Redesigning a minibinder against the gliding motility lipoprotein GldH

A tyrosine on a strand of Persicobacter GldH sits amid the binding site, with a leucine and a phenylalanine nearby and charged side chains around them. The binder is a helical protein of 72 residues. All structures and binding outcomes here come from computational prediction, with nothing measured at the bench.

Target sequence: MKRLKFCLLACMALAFFACDSGQVYEAMHKFEGQKWEDEDAPKFDFSIPDPGQEYNVACLIRNTLQYPKHNIYLTYTLEDSTGQVLDSQLLKKDLFDPVTGRPLGTGIGDIFDHEFMLKEHFKFPQRGGYRLKLQQFVRNEETSLPEIVAVGIRVSKSN

Starting binder: NDEEEFGNEESRERFLDQVEAGVPVLMHMARKKGVKPKDFTLTDEEKEEFKRKFGFTSKMLEESLKELHELQ

Predicted complex (target, then binder):
């Protein structure tokens, strides 16, 4: 009985792994208490195996339906292994429609996932390690964003 | 052509979005320095670094700083 159930779980796990074609890196950073403090700047370290290949880099955000704002202000900073900044942008992104208040992400229940493209068809200057840092900023004197479950990045080959 | 007019309007919207997003970054910088938003300033070198890092124009940064100084 247990061996049959184990075989079924193993088959499902194998099918899952077969769907990762083209992805180089994906990671999420979960926030304790679903609260993103401005001093908590998650860092994502990844490797580029082929600098002749073009890549897409996306920012991932997971929020709850209880998120109290329509948008989020954030920066990303892309660095090479020496800490040299290759690219950095300041972004305002909508998590809810500012007119209707409807959630803009995808999800089931009260959790919504967003994917925001940061770089498309991007060539990294050399093989090796890179770091992308995400940092949120709040207007006025607030320092935290409630109801942010996790943030992350995805790096994939461009087609 | 209508595409040029829409492009100019989209340019204005991007300008306003960048000015808006600049304010919380400057607020964070002021807090790290222990300076009240109304008193926060950047040196000429810091302004050039901010502009280069975030693709800001001088006008965008000036407007962000103005808005920061007017926050209550």
């Amino acid at each position: 009985m247990k061996r049959l159930k184990f075989c079924l779980l193993a088959c499902m796990a194998l099918a899952f792994f077969a769907c990762d074609s083209g992805q180089v890196y994906e990671a999420m950073h979960k926030f304790e208490g679903q609260k993103w403090e401005d001093e908590d700047a998650p860092k994502f370290d990844f490797s580029i195996p082929d600098p002749g290949q073009e890549y897409n880099v996306a920012c991932l955000i997971r929020n709850t339906l209880q998120y109290p704002k329509h948008n989020i202000y954030l920066t990303y900073t892309l660095e090479d292994s020496t800490g040299q900044v290759l690219d950095s942008q300041l972004l305002k992104k909508d998590l809810f429609d500012p007119v209707t208040g409807r959630p803009l992400g995808t999800g089931i229940g009260d959790i919504f996932d967003h994917e925001f493209m940061l770089k498309e068809h991007f060539k990294f200057p050399q093989r090796g390690g890179y770091r992308l840092k995400l940092q949120q900023f709040v207007r006025n004197e607030e320092t935290s964003l409630p109801e942010i479950v996790a943030v992350g990045i995805r790096v994939s080959k461009s087609n | 052509n209508d595409e040029e007019e829409f492009g100019n309007e989209e340019s204005r919207e991007r300008f306003l979005d960048q000015v808006e997003a600049g304010v919380p970054v400057l607020m964070h910088m002021a807090r790290k320095k222990g300076v009240k938003p109304k008193d926060f300033t950047l040196t000429d070198e810091e302004k050039e670094e901010f502009k280069r890092k975030f693709g800001f124009t001088s006008k965008m940064l000036e407007e962000s700083l103005k808005e920061l100084h007017e926050l209550q």

The tyrosine is Y73. The binder's first helix lies across it and target L90 and F137, reaching K92, R139 and D38 as well. The second helix meets target T75 and the strand from S88 to L90. Each mutant is built on the current lead and compared with it.

K53R+E67Y appears detrimental to predicted binding. Binder residue 53, on the second helix, trades packing against target S88 for a backbone hydrogen bond to it. On the third helix, E67 has a salt bridge to target R139, whereas tyrosine finds no stable partner. Losing that charge pair is a plausible cost, though the two changes are not separated.

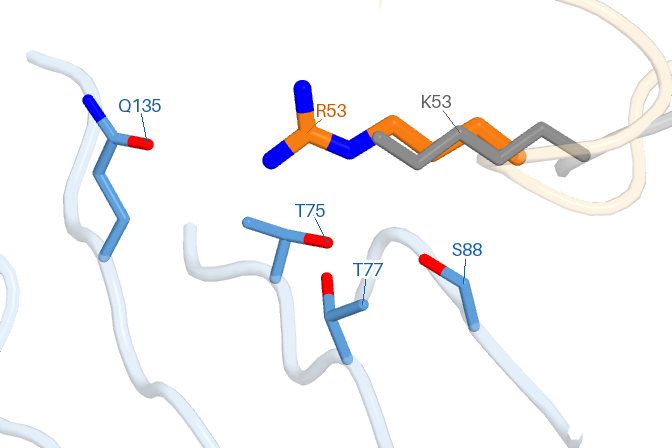
K53R near target T75, T77, S88 and Q135, with the old side chain gray, the new one orange and target residues blue. In every panel, a dashed line is a polar contact in that particular model; some don't hold up in repeat predictions, and the text doesn't count them.

The binder is changed by A21G+R31A. Severe impairment is predicted, with no reliable bound arrangement. In the lead, A21 rests on target Y73 and L90, while R31 pairs with D38 and lies against T143. Glycine removes a methyl group and tends to destabilize helices, and alanine removes the charge, so either could be responsible.

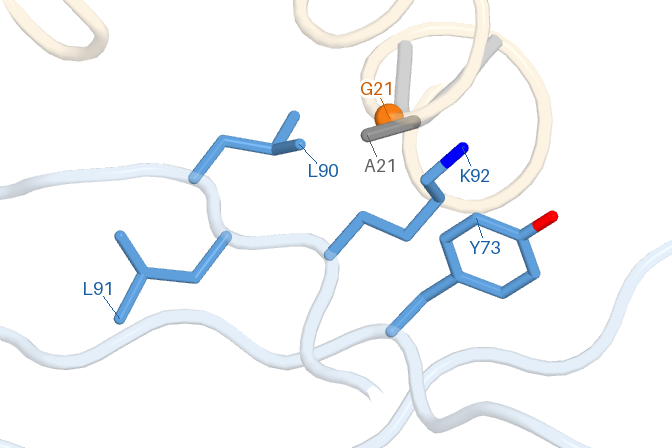
A21G, laid onto the earlier design's pose, beside target Y73, L90, L91 and K92.

Grafting F54T+L71I onto the current lead is expected to loosen its grip. The ring of F54, on the second helix, covers target T75, Q89 and L90. Threonine keeps only L90, adding a hydrogen bond between the backbones, and may be too short to cover the patch. Near the binder's end, L71 only grazes target R139, and isoleucine makes no lasting contact.

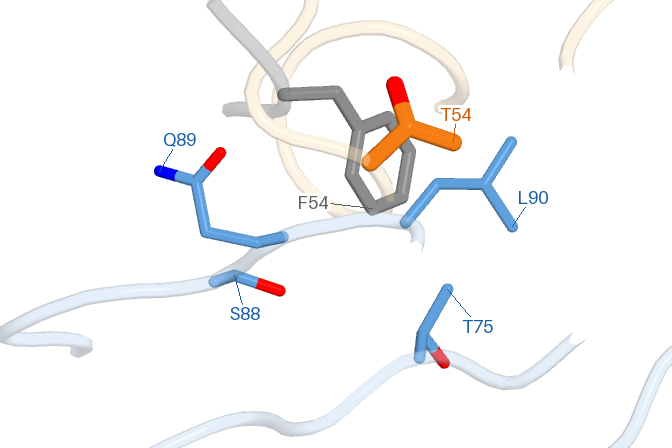
F54T beside target T75, S88, Q89 and L90.

The binder is altered by V25K+E67T. Its modelled grip is much loosened, and it has no dependable placement on the target. V25 sits against target L90 and F137, a nonpolar surface that probably suits a charged lysine poorly. The E67 salt bridge to target R139 is removed at the same time, so the blame cannot be assigned.

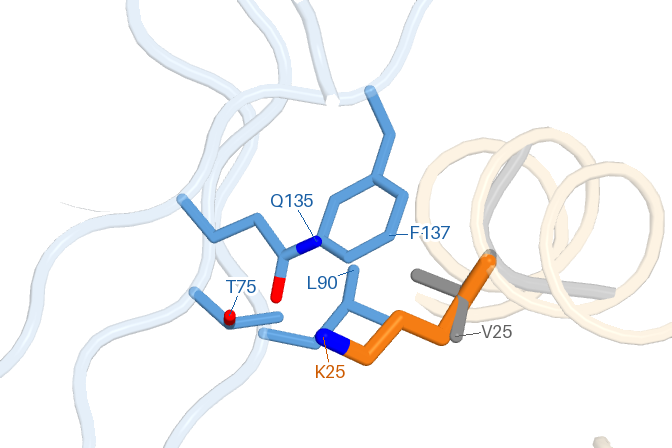
V25K, laid onto the earlier design's pose, beside target T75, L90, Q135 and F137.

When P24A is applied, binding should strengthen. Alanine touches the same target residues as proline, Y73, F137, V138 and R139, and binder E20 now also leans on R139. Proline inside a helix lacks a backbone hydrogen bond donor, so alanine probably makes the first helix more regular while staying small. This mutant becomes the current lead.

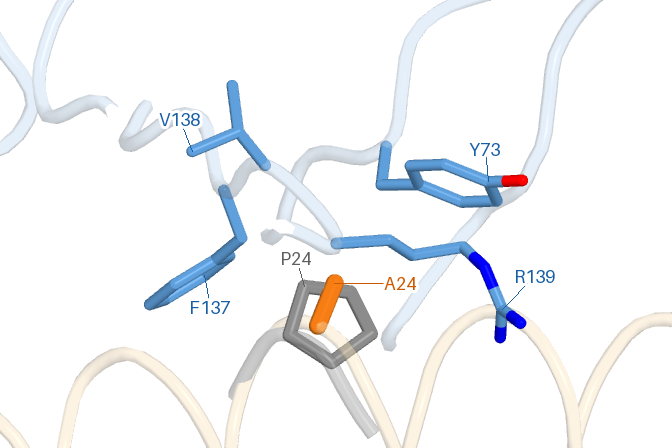
P24A among target Y73, F137, V138 and R139.

M27R appears strongly detrimental to predicted binding. M27 lies along the target loop at R139, N140 and E141. Arginine gains a salt bridge to E141 and a hydrogen bond to the N140 backbone, but leaves R139. Binder V23 also loses R139, and E20 loses its bonds to K92 and R139. The new charge pair seems to come at the expense of the helix's fit elsewhere.

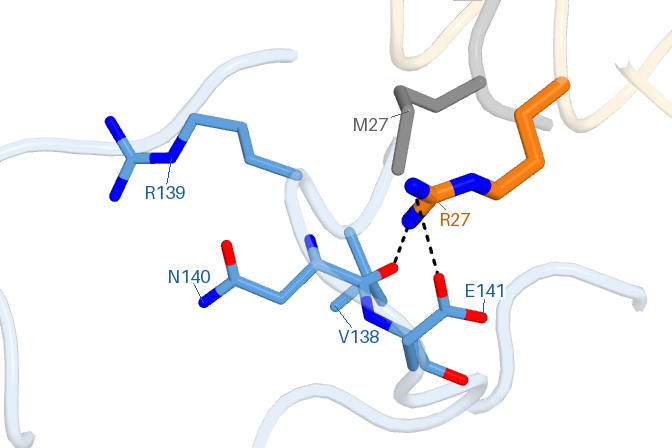
M27R beside target V138, R139, N140 and E141.

The binder is changed by A21L+M27E. The prediction is a large impairment, without a convincing complex. Leucine may be too bulky for the space A21 occupies against target Y73 and L90. Glutamate at 27 would bring a negative charge close to target E141, which could also contribute.

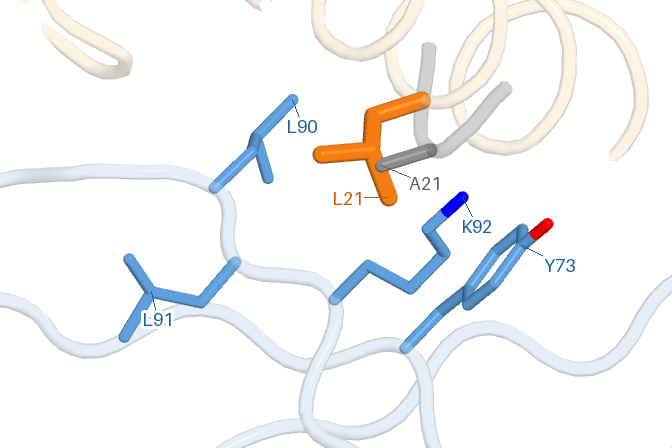
A21L beside target Y73, L90, L91 and K92.

Grafting E20D onto the current lead loosens its computed grip. E20 hydrogen bonds to target Y73, forms a salt bridge with K92 and packs against both and R139. Aspartate pairs with both K92 and R139, but loses the Y73 hydrogen bond, the backbone bond to R139 and the packing on the two basic residues. In this setting, the extra salt bridge apparently does not repay the shorter reach.

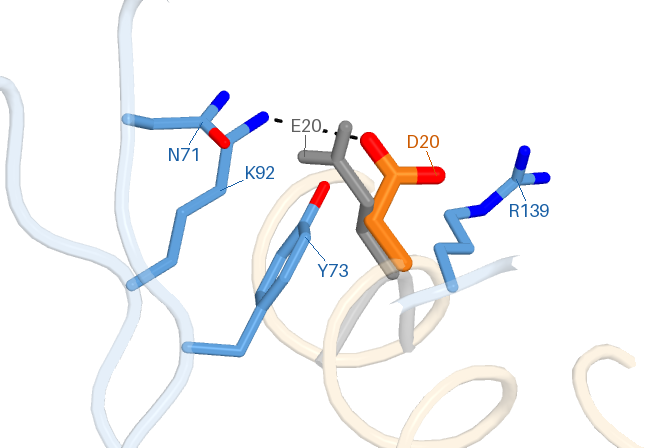
E20D near target N71, Y73, K92 and R139.

The binder is altered by D17E+A24I. Its grip is predicted to be greatly loosened. Residue 17 keeps its salt bridge to target K92 but stops packing against it, and I24 touches Y73, F137 and R139 but no longer V138. Binder K32 gains acidic partners, while E20 loses several contacts. The branched isoleucine may prop the helix out of position, although D17E could share the cost.

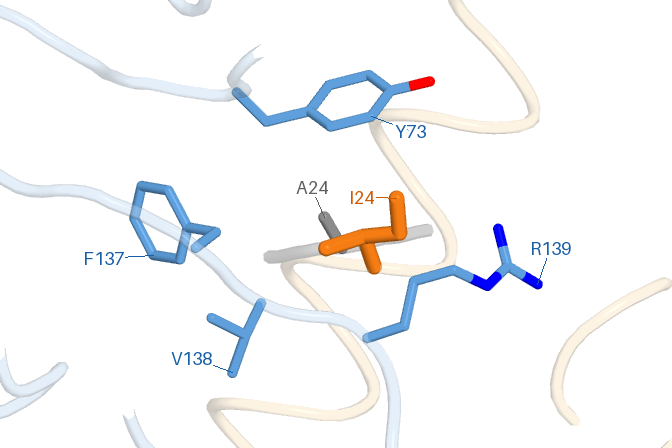
A24I among target Y73, F137, V138 and R139.

When A24K is applied, binding should weaken sharply, and no credible bound structure emerges. Alanine fits closely between target Y73, F137, V138 and R139. A long, positive side chain probably finds too little room there and an unfavorable neighbor in R139.

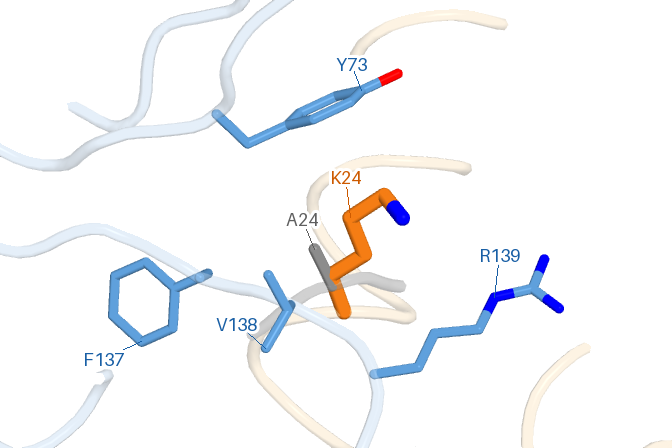
A24K among target Y73, F137, V138 and R139.

E20D+F54H appears beneficial to predicted binding. Histidine keeps the phenylalanine's packing on target T75 and L90, reaches F137, hydrogen bonds to T75 and pairs its backbone with that of L90. D20 bridges K92 and R139 and this time retains the Y73 hydrogen bond. Binder K53 also gains a bond to target Q135, R31 to the E142 backbone, and K32 a salt bridge to E39. Since E20D alone does worse on the same lead, the gain points to histidine, by itself or in cooperation with aspartate. Both changes are carried forward.

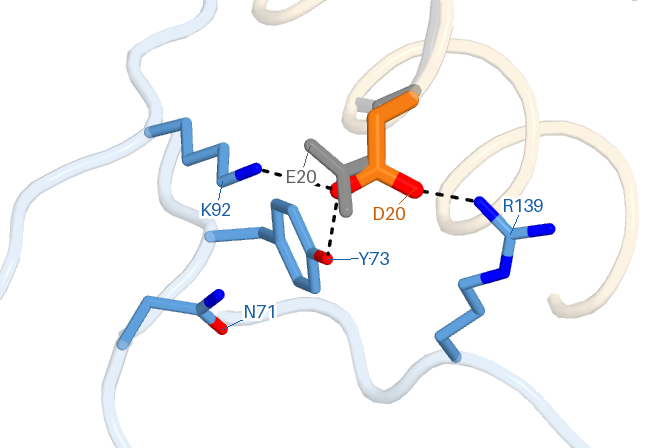
E20D near target N71, Y73, K92 and R139.

The binder is changed by D20S+K32E. A large impairment is expected to follow. Serine hydrogen bonds to target Y73 and R139 but cannot form the aspartate's salt bridges. Residue 32, further along the first helix, loses its pairing with target E39, and H54 loses T75. Both changes remove favorable charge pairs, and their shares are unknown.

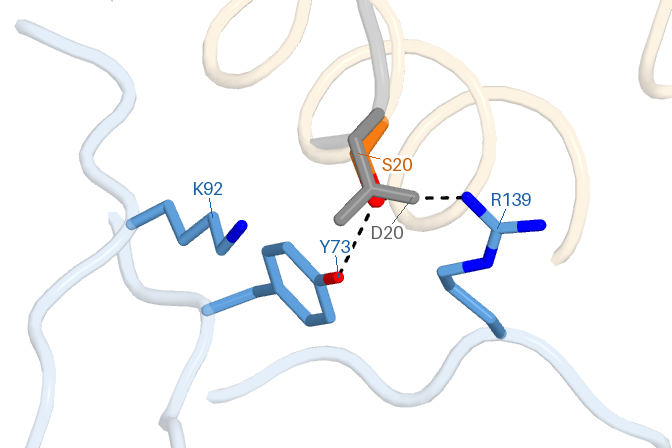
D20S beside target Y73, K92 and R139.

Grafting M27L+H54Q onto the current lead leaves its predicted grip about the same. Leucine rests on target R139 and N140 as methionine does. Glutamine preserves the T75 hydrogen bond and the backbone pairing with L90, while giving up packing on T75 and F137. This suggests that a polar group able to reach T75 can stand in for the ring. The lead is retained.

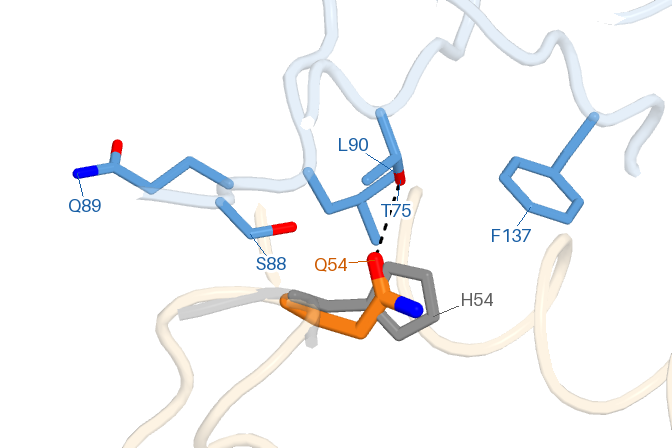
H54Q beside target T75, S88, Q89, L90 and F137.

The binder is altered by K32D. Its modelled grip is thereby loosened. The salt bridge to target E39 disappears and aspartate finds no replacement. An acid facing target D38 and E39 is probably repelled as well.

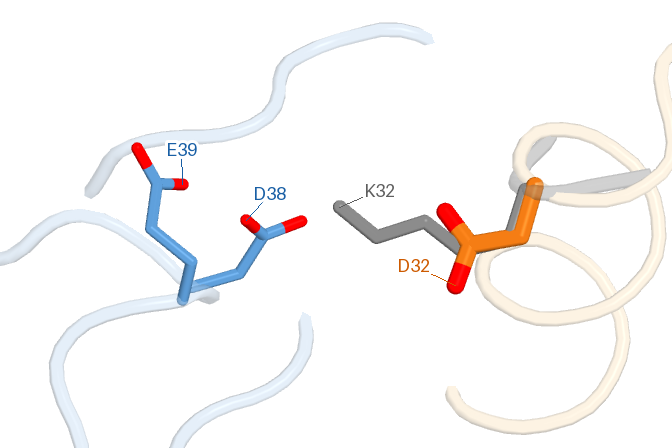
K32D near target D38 and E39.

When D17G+K32Q is applied, binding should weaken greatly. D17 packs and pairs with target K92, which glycine only brushes, and glutamine at 32 has no persistent partner. Binder R31 also loses its bond to the target E142 backbone. Two lost salt bridges and a more flexible helix could each play a part.

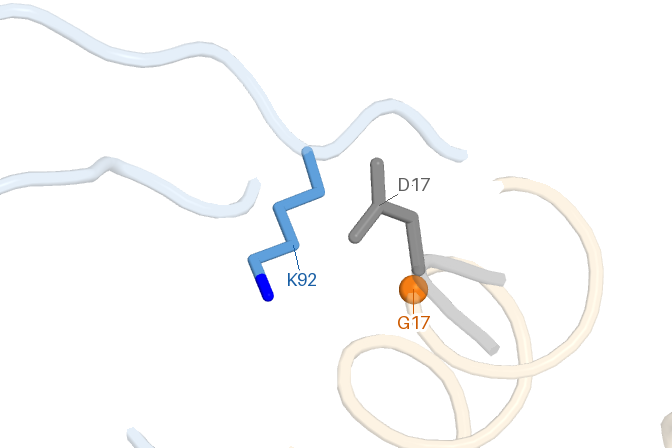
D17G beside target K92.

H54L appears highly detrimental to predicted binding. Leucine retains only the packing on target L90, losing T75, F137 and the backbone pairing. Binder Q18, R31 and K53 also lose hydrogen bonds. Set beside histidine and glutamine, this suggests that a nonpolar side chain misses the bond to T75 that helps seat the second helix.

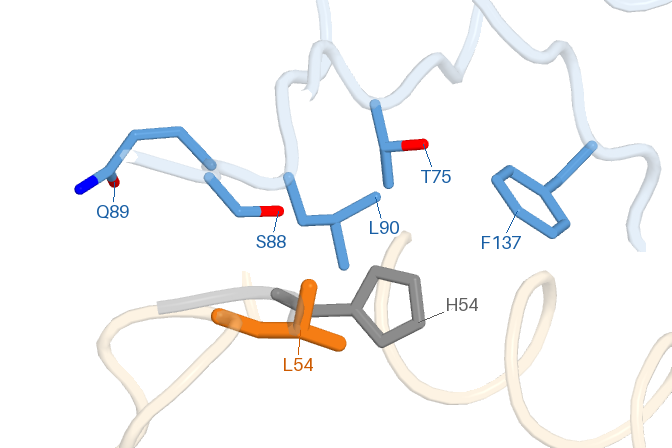
H54L beside target T75, S88, Q89, L90 and F137.

The binder is changed by Q18K+H28S. Enhanced binding is predicted. On the first helix, K18 keeps the glutamine's hydrogen bond to the target L90 backbone and adds one to Q89. H28 bonds to target D38 and packs on D38 and F137, whereas serine scarcely reaches either. The K32 salt bridge to E39 also goes. The new Q89 bond or relief of crowding at 28 might outweigh these losses, but the contacts do not settle it. Both changes are kept.

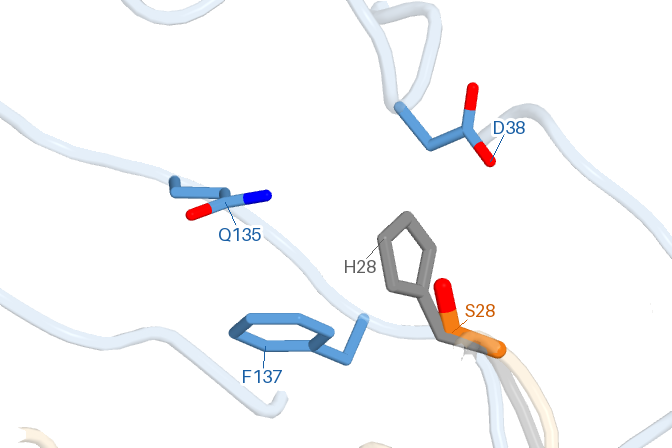
H28S near target D38, Q135 and F137.

This mutant is the best design overall. It carries Q18K+E20D+P24A+H28S+F54H, has a confidently modelled interface and is predicted to bind far better than the starting binder.

Final binder: NDEEEFGNEESRERFLDKVDAGVAVLMSMARKKGVKPKDFTLTDEEKEEFKRKHGFTSKMLEESLKELHELQ

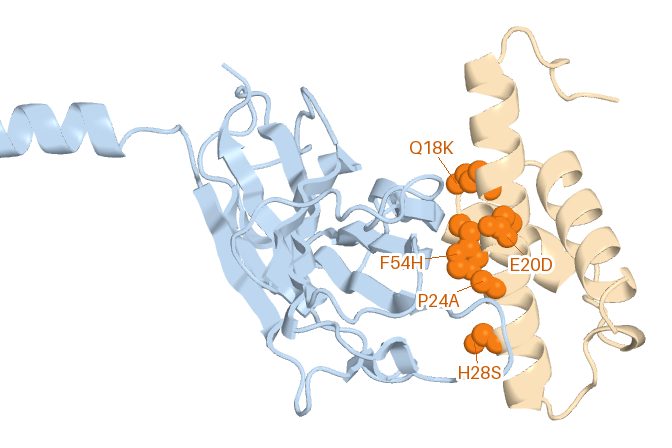
The final complex, with the target pale blue, the binder pale orange and side chains that differ from the start as orange spheres.

The predictions favor a helix that lies close against target Y73, L90 and F137, using small nonpolar side chains: alanine at binder 21 and 24 and valine at 25. Proline and lysine are less suitable at 24. Other mutants that add bulk, charge or glycine in this core also fare badly, though each carries a second change. At binder 54, histidine, or apparently glutamine, supplies a hydrogen bond to target T75 alongside backbone pairing with L90, and leucine is best avoided.

Around the core, the predictions favor acids at binder 17 and 20 facing target K92 and R139, with aspartate at 20 favored only in the company of the change at 54. The best design also keeps E67 paired with R139 and R31 with D38, and combines lysine at 18 with serine at 28. Binder 27 suits methionine or leucine rather than arginine. Binder 32 should not be acidic, although its salt bridge seems dispensable. An added salt bridge is no assurance of better predicted binding when neighboring contacts are lost with it.